Client: How does a binder cover a greasy patch bordered by charged side chains? That is the problem at this helical site on the hemin receptor from Leptospira, where leucines and methionines lie among arginines and lysines.

The target is: MALGNEEIELVRASFEKVYTNKDEVAALFYSKLFELEPSYKSLFKGDMNEQGRKLMLMLRTLVSGLGDLANLVPVIQDMGKRHVKYGVQSKDYDVVGAALLATLQQGLGAEFTPKLRGLWTDIYQIVAKTAIEGSQQ

The starting minibinder, 69 residues long, is: SKEEALKEIEEVVKKYSGGDLEKNAALRLALFLKLIDIANKYGWTFDQVLEGVKKENKKFFEEVRKHFE

Consultant: Bear in mind that every structure here, and every gain, loss or tie, is a computed estimate, not a measurement.

Client: The first round is L50M, in the binder's third helix, where Leu50 grazes the target's Arg53. Is the binder predicted to be stickier?

Consultant: No, about equally sticky, so the starting design stays. Met50 finds no lasting contact, and the binder's Phe68 loses a backbone hydrogen bond to Arg53. Position 50 seems too peripheral to matter much.

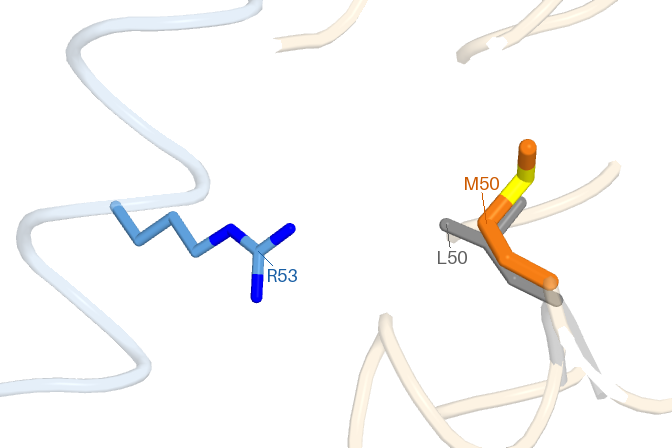
L50M beside the target's Arg53, with the old side chain gray, the new one orange and target residues blue. The close-ups each come from a single predicted structure, whose polar contacts are dashed; only those that persist from model to model count as bonds in the text.

Client: In helix 2, Leu29 rests against the target's Thr61, Leu62 and Val75. Is L29Y a predicted upgrade?

Consultant: No, a downgrade, and leucine stays. The variant cannot be placed on the target with confidence, so there are no contacts to explain the result.

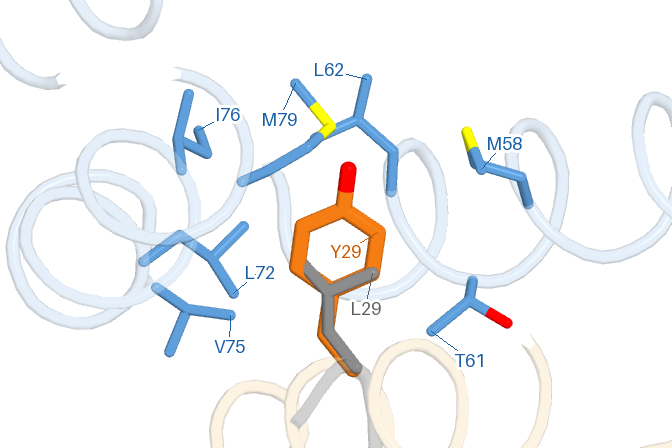
L29Y among the target's Thr61, Leu62, Leu72 and Val75.

Client: Phe32, on the same helix, lies against the target's Lys54, Leu57 and Met58. Is F32Y expected to keep, gain or lose binding?

Consultant: Likely to keep it, and the mutation is not adopted. Tyr32 holds those contacts and hydrogen-bonds to the Lys54 backbone, while the binder's Leu33 loses a backbone hydrogen bond to the target's Arg82. The shared ring probably does most of the work.

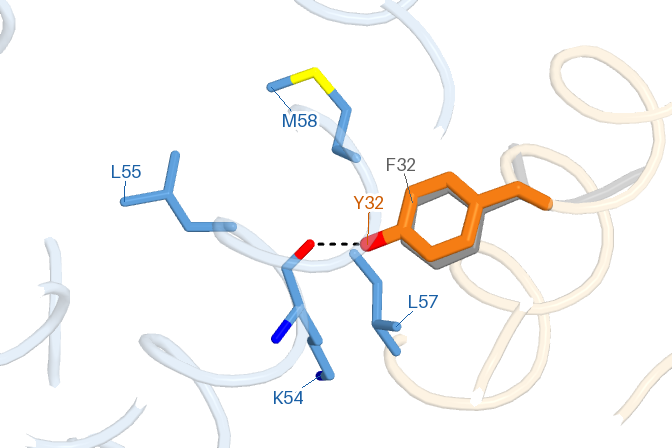
F32Y beside the target's Lys54, Leu57 and Met58.

Client: Lys34, also in helix 2, sits near the target's Arg82. Does K34D make the modelled binder stickier?

Consultant: Yes, much stickier, making this the best design so far. Asp34 forms a salt bridge with Arg82. The binder's Leu33 also gains packing against the target's Met58 and Arg82, and its Thr45 against Glu50. The likely reason is that repulsion between two positive charges becomes attraction.

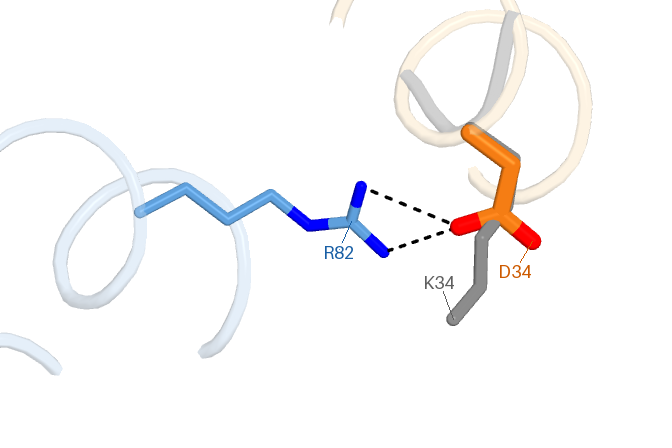
K34D beside the target's Arg82.

Client: With Asp34 in place, Ala26 in helix 2 touches the target's Asn71 and Leu72. Is A26L a predicted upgrade?

Consultant: No, it's a downgrade, so alanine stays. Leu26 meets the target's Val75 instead. The binder's Arg28 gains a hydrogen bond to the target's Ser64 backbone, and its Phe32 leaves Lys54. These mixed changes don't clearly explain the loss.

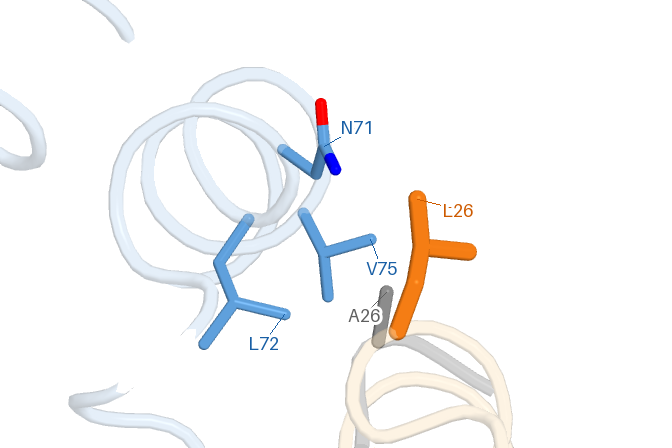
A26L near the target's Asn71, Leu72 and Val75.

Client: Further along helix 2, Asp37 forms a salt bridge with the target's Arg82. Should I expect D37I to keep, gain or lose binding?

Consultant: Expect it to lose binding, so Asp37 remains. Ile37 leans on Arg82 but cannot pair with its charge, which probably accounts for the drop. The binder's Leu33 also loses its packing and backbone hydrogen bond with that arginine.

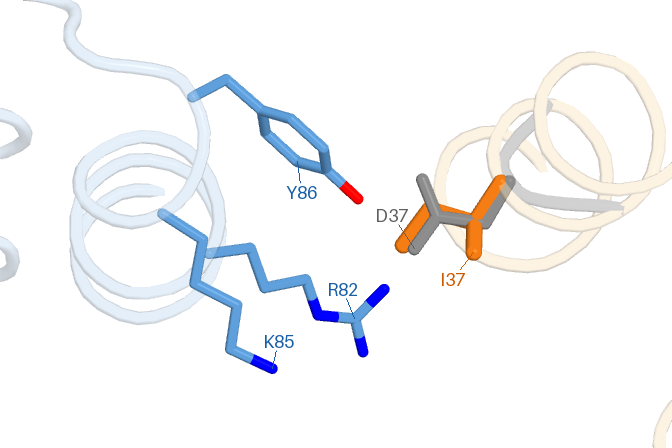
D37I near the target's Arg82, Lys85 and Tyr86.

Client: Leu29 now touches the target's Thr61, Leu62, Leu72 and Val75. Is L29Y predicted to make this Asp34 binder stickier?

Consultant: No, far less sticky, and it is dropped. Tyr29 keeps Thr61 and Val75 but trades the two leucines for Met58, Ile76 and Met79, while the binder's Leu33 loses Met58. A bulky ring with a polar tip may fit this nonpolar pocket poorly.

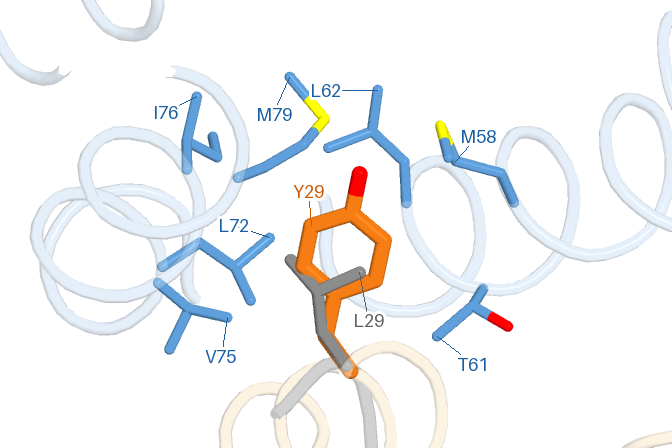
L29Y among the target's Met58, Thr61, Val75, Ile76 and Met79.

Client: Phe68, in the binder's tail, brushes the target's Arg53, Leu57 and Thr61. Is F68Q a computed upgrade on the best design so far?

Consultant: No, a sideways move, and Phe68 stays. Gln68 hydrogen-bonds to Arg53. The binder's Phe32 swaps the target's Lys54 and Met58 for Thr61, while its Ile36 reaches Met58 and its Phe46 reaches Arg53. The gains and losses plausibly cancel.

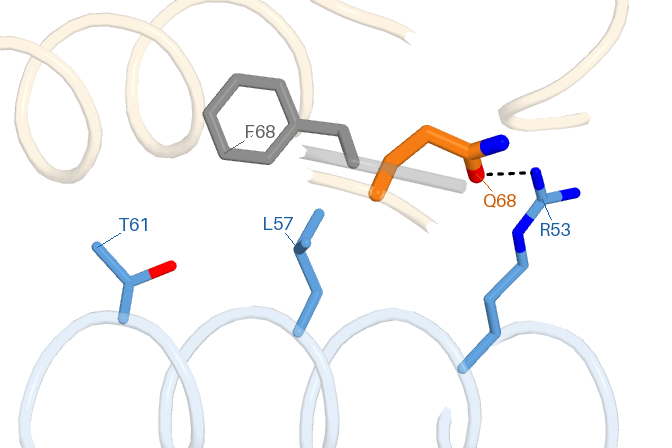
F68Q near the target's Arg53, Leu57 and Thr61.

Client: Ala25, in helix 2, skims the target's Ser64, Gly65 and Leu72. What is A25G expected to do to binding?

Consultant: It is likely to gain binding, so Gly25 joins Asp34 in the best design so far. Glycine only grazes Gly65 and Leu72, but the binder's Arg28 adds a hydrogen bond to the Ser64 backbone, and its Phe68 settles against the target's Thr61. Although glycine usually destabilizes helices, removing a methyl group may let this one sit closer.

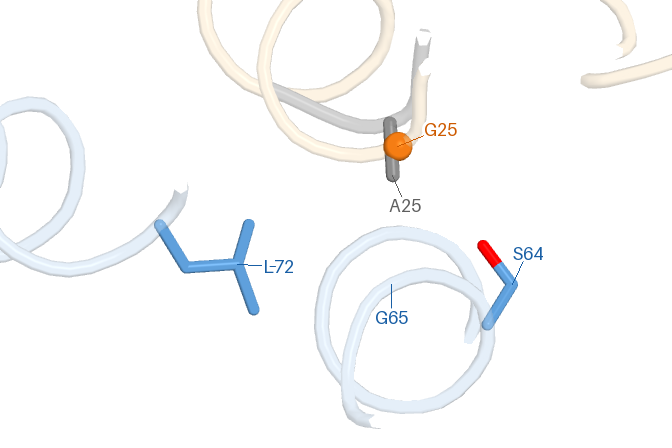
A25G beside the target's Ser64, Gly65 and Leu72.

Client: This round pairs A30E with D37N in helix 2. Ala30 touches the target's Val75, and Asp37 lies against Arg82 in a salt bridge. Is the modelled binder stickier?

Consultant: No, much less sticky, and neither is kept. The binder docks differently, with Glu30 making a salt bridge and a backbone hydrogen bond to the target's Arg117, and Asn37 hydrogen-bonding to its Gln105. A charge facing valine could be responsible, as could the missing charge at 37.

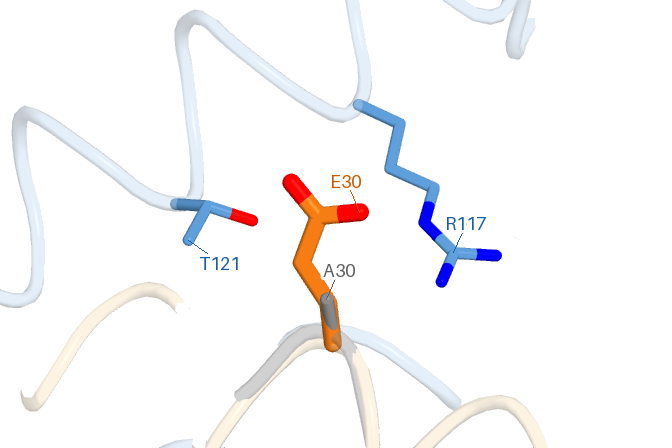
A30E near the target's Arg117 and Thr121, with the old binder overlaid on the new pose.

Client: With Gly25 present, Leu29 contacts the target's Thr61, Leu72 and Val75. Is L29Y a predicted upgrade here?

Consultant: No, a steep downgrade, so leucine remains. Tyr29 keeps those partners and adds Leu62 and Ile76, while the binder's Asn40 loses a hydrogen bond to the target's Tyr86. Touching more residues need not mean fitting better, and crowding or burying the hydroxyl may be costly.

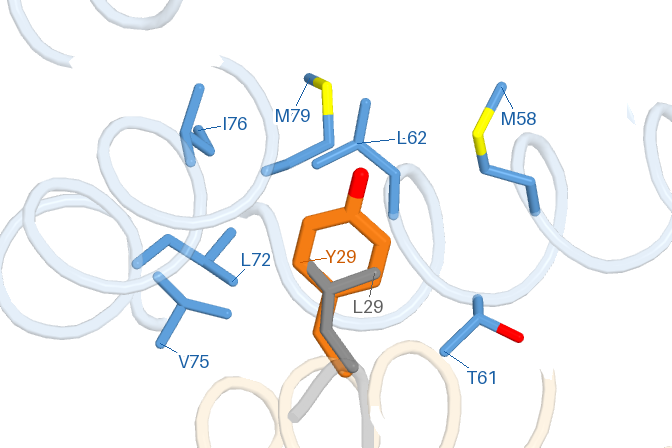
L29Y among the target's Thr61, Leu62, Leu72, Val75 and Ile76.

Client: Next come R28K and H67M together. Arg28 in helix 2 hydrogen-bonds to the side chain and backbone of the target's Ser64, and His67 in helix 4 grazes its Arg60. Is binding expected to hold, rise or fall?

Consultant: It is likely to fall sharply, and both are dropped. Lys28 merely rests on the target's Thr61, and Met67 has no stable partner. The binder's Thr45 leaves Glu50, its Phe68 moves from Thr61 to Leu57, and its Leu29 gains Leu62. I suspect the lost Ser64 bonds, since arginine offers more donors than lysine, but neither mutation is isolated.

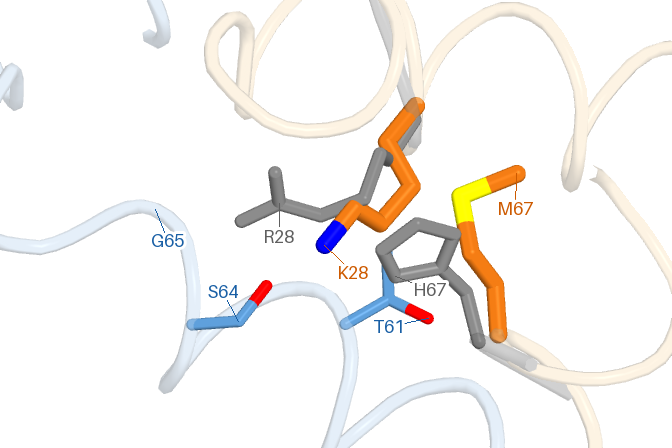
R28K and H67M, with the target's Thr61, Ser64 and Gly65.

Client: Are A26Q and L33Y, both in helix 2, predicted to make it stickier? Ala26 touches the target's Asn71 and Leu72, while Leu33 meets its Met58, Met79 and Arg82, with a backbone hydrogen bond to the arginine.

Consultant: No, far less sticky, so neither is carried forward. Both new residues keep the old contacts, and the binder's Leu29 shifts from the target's Leu72 to Leu62. That hardly explains so large a loss, and either mutation could be responsible.

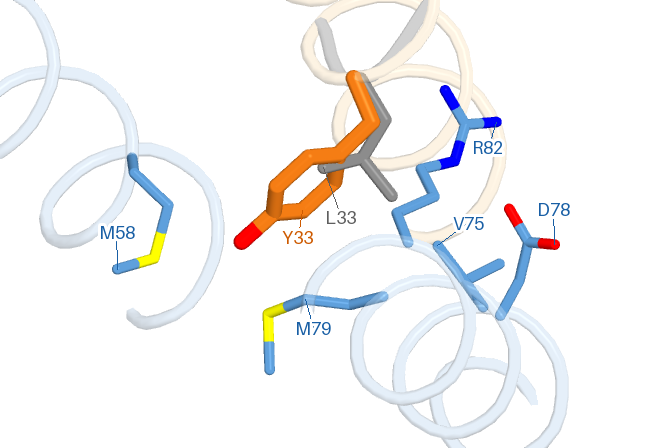
L33Y among the target's Met58, Met79 and Arg82.

Client: On that helix, Phe32 now contacts the target's Leu57 and Met58, and Asp34 pairs with its Arg82. Is F32L with D34T a computed upgrade?

Consultant: No, a sideways move, leaving the best design so far unchanged. Leu32 keeps both contacts and adds the target's Thr61, while Thr34 only brushes Arg82. The binder's Glu69 loses a backbone hydrogen bond to the target's Arg60. Better packing may offset the missing salt bridge, though both effects could simply be small.

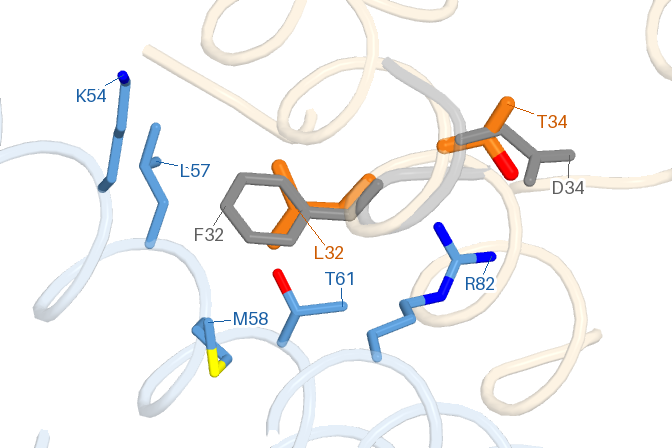
F32L and D34T with the target's Leu57, Met58, Thr61 and Arg82.

Client: Leu29 sits against the target's Thr61, Leu72 and Val75, and the binder's terminal Glu69 makes backbone hydrogen bonds to Tyr19 and Arg60. Should L29H with E69I keep, gain or lose binding?

Consultant: Likely to lose a great deal, and both are set aside. His29 keeps those neighbors and adds Leu62, Ile69 preserves the backbone bonds, and the binder's Phe68 leaves Thr61. A polar ring in a greasy pocket is my suspect, in line with the tyrosine results, though E69I may contribute.

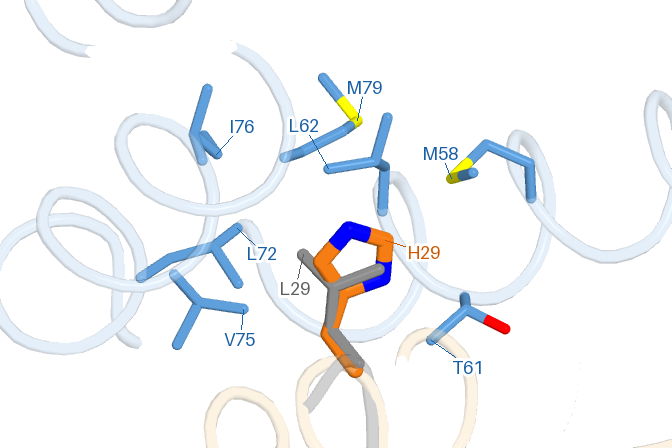
L29H among the target's Thr61, Leu62, Leu72 and Val75.

Client: F32H alone replaces the ring lying on the target's Leu57 and Met58. Is the binder predicted to be stickier?

Consultant: No, much less sticky, so it is not kept. His32 retains both contacts and even hydrogen-bonds to the target's Thr61. That bond probably cannot repay the cost of taking histidine out of water, whereas tyrosine still offers a largely nonpolar ring.

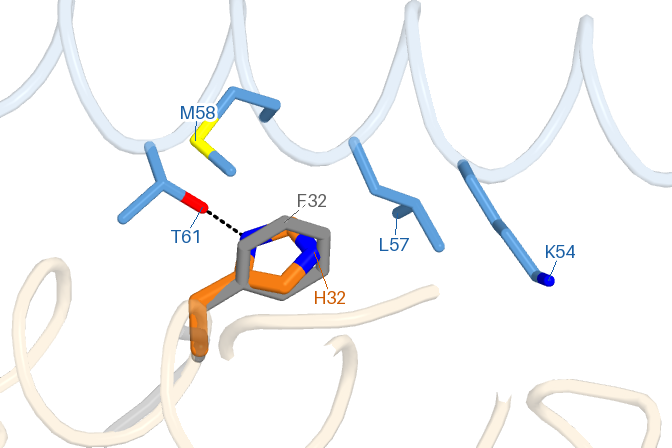
F32H beside the target's Leu57, Met58 and Thr61.

Client: Now F32L comes with E69S, again changing the ring on the target's Leu57 and Met58 and the tail residue bonded to its Tyr19 and Arg60. Is that a predicted upgrade?

Consultant: Yes, an upgrade, and both enter the best design so far. Leu32 adds the target's Thr61, and Ser69 keeps only the backbone bond to Tyr19. The binder's Phe46 gains the target's Arg53, while its Phe68 leaves Thr61. Leucine may fit this surface more snugly, but neither mutation appears alone, so the credit cannot be assigned.

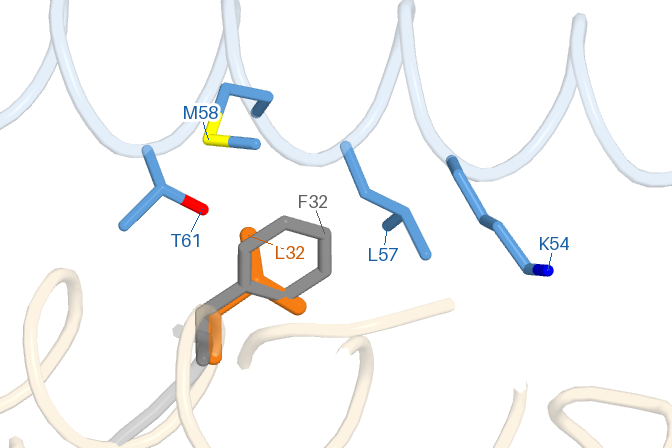
F32L beside the target's Leu57, Met58 and Thr61.

Client: Ala26 still touches the target's Asn71 and Leu72. Is A26W expected to keep, gain or lose binding?

Consultant: Likely to keep it, so alanine stays. Trp26 holds both contacts and adds Val75 without evident benefit. Since tryptophan is tolerated, size alone seems not to explain leucine's poorer showing in an earlier design.

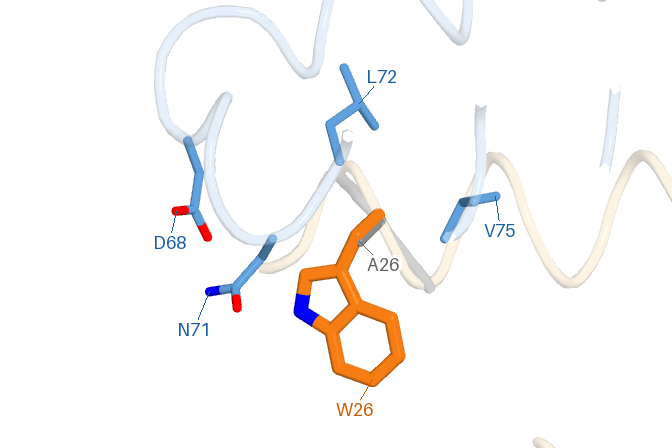
A26W near the target's Asn71, Leu72 and Val75.

Client: Which design comes out best overall?

Consultant: The one carrying A25G, F32L, K34D and E69S. It is predicted to bind far better than the start, and its interface is modelled with confidence.

Its sequence is: SKEEALKEIEEVVKKYSGGDLEKNGALRLALLLDLIDIANKYGWTFDQVLEGVKKENKKFFEEVRKHFS

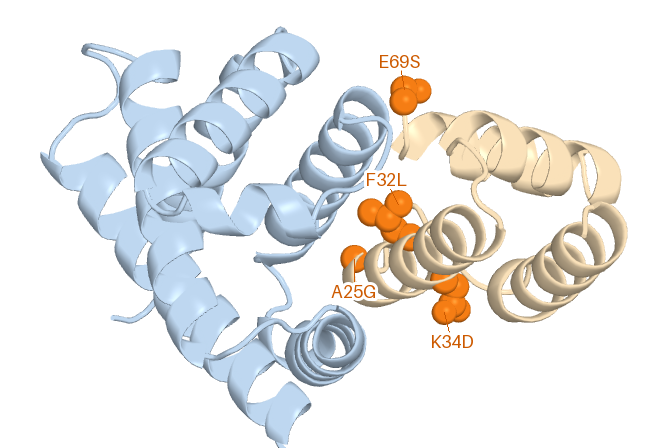
The whole final complex, with the target pale blue, the binder pale orange and side chains that differ from the start as orange spheres.

Client: So what does this target want from a binder?

Consultant: The predictions favor a helix with a nonpolar center. The binder's Leu29, Leu32 and Leu33 cover the target's Leu57, Met58, Thr61, Leu72, Val75 and Met79, with alanines at 26 and 30 alongside and glycine preferred to alanine at 25.

Around that center, they favor complementary polar groups. The binder's Asp34 and Asp37 pair with the target's Arg82, and Asp37 also with Lys85. Its Arg28 hydrogen-bonds to Ser64. Its Asn40, Phe46 and Asp47 extend the interface to the target's Arg53, Lys54 and Tyr86, though none of those positions is varied.

They disfavor tyrosine at binder position 29, histidine at 32, lysine at 34 and giving up the acid at 37. Lys28, His29, Glu30 and Tyr33 also deserve caution, though each appears only alongside another mutation. An added contact seems to be worth little unless the side chain's chemistry suits its surroundings.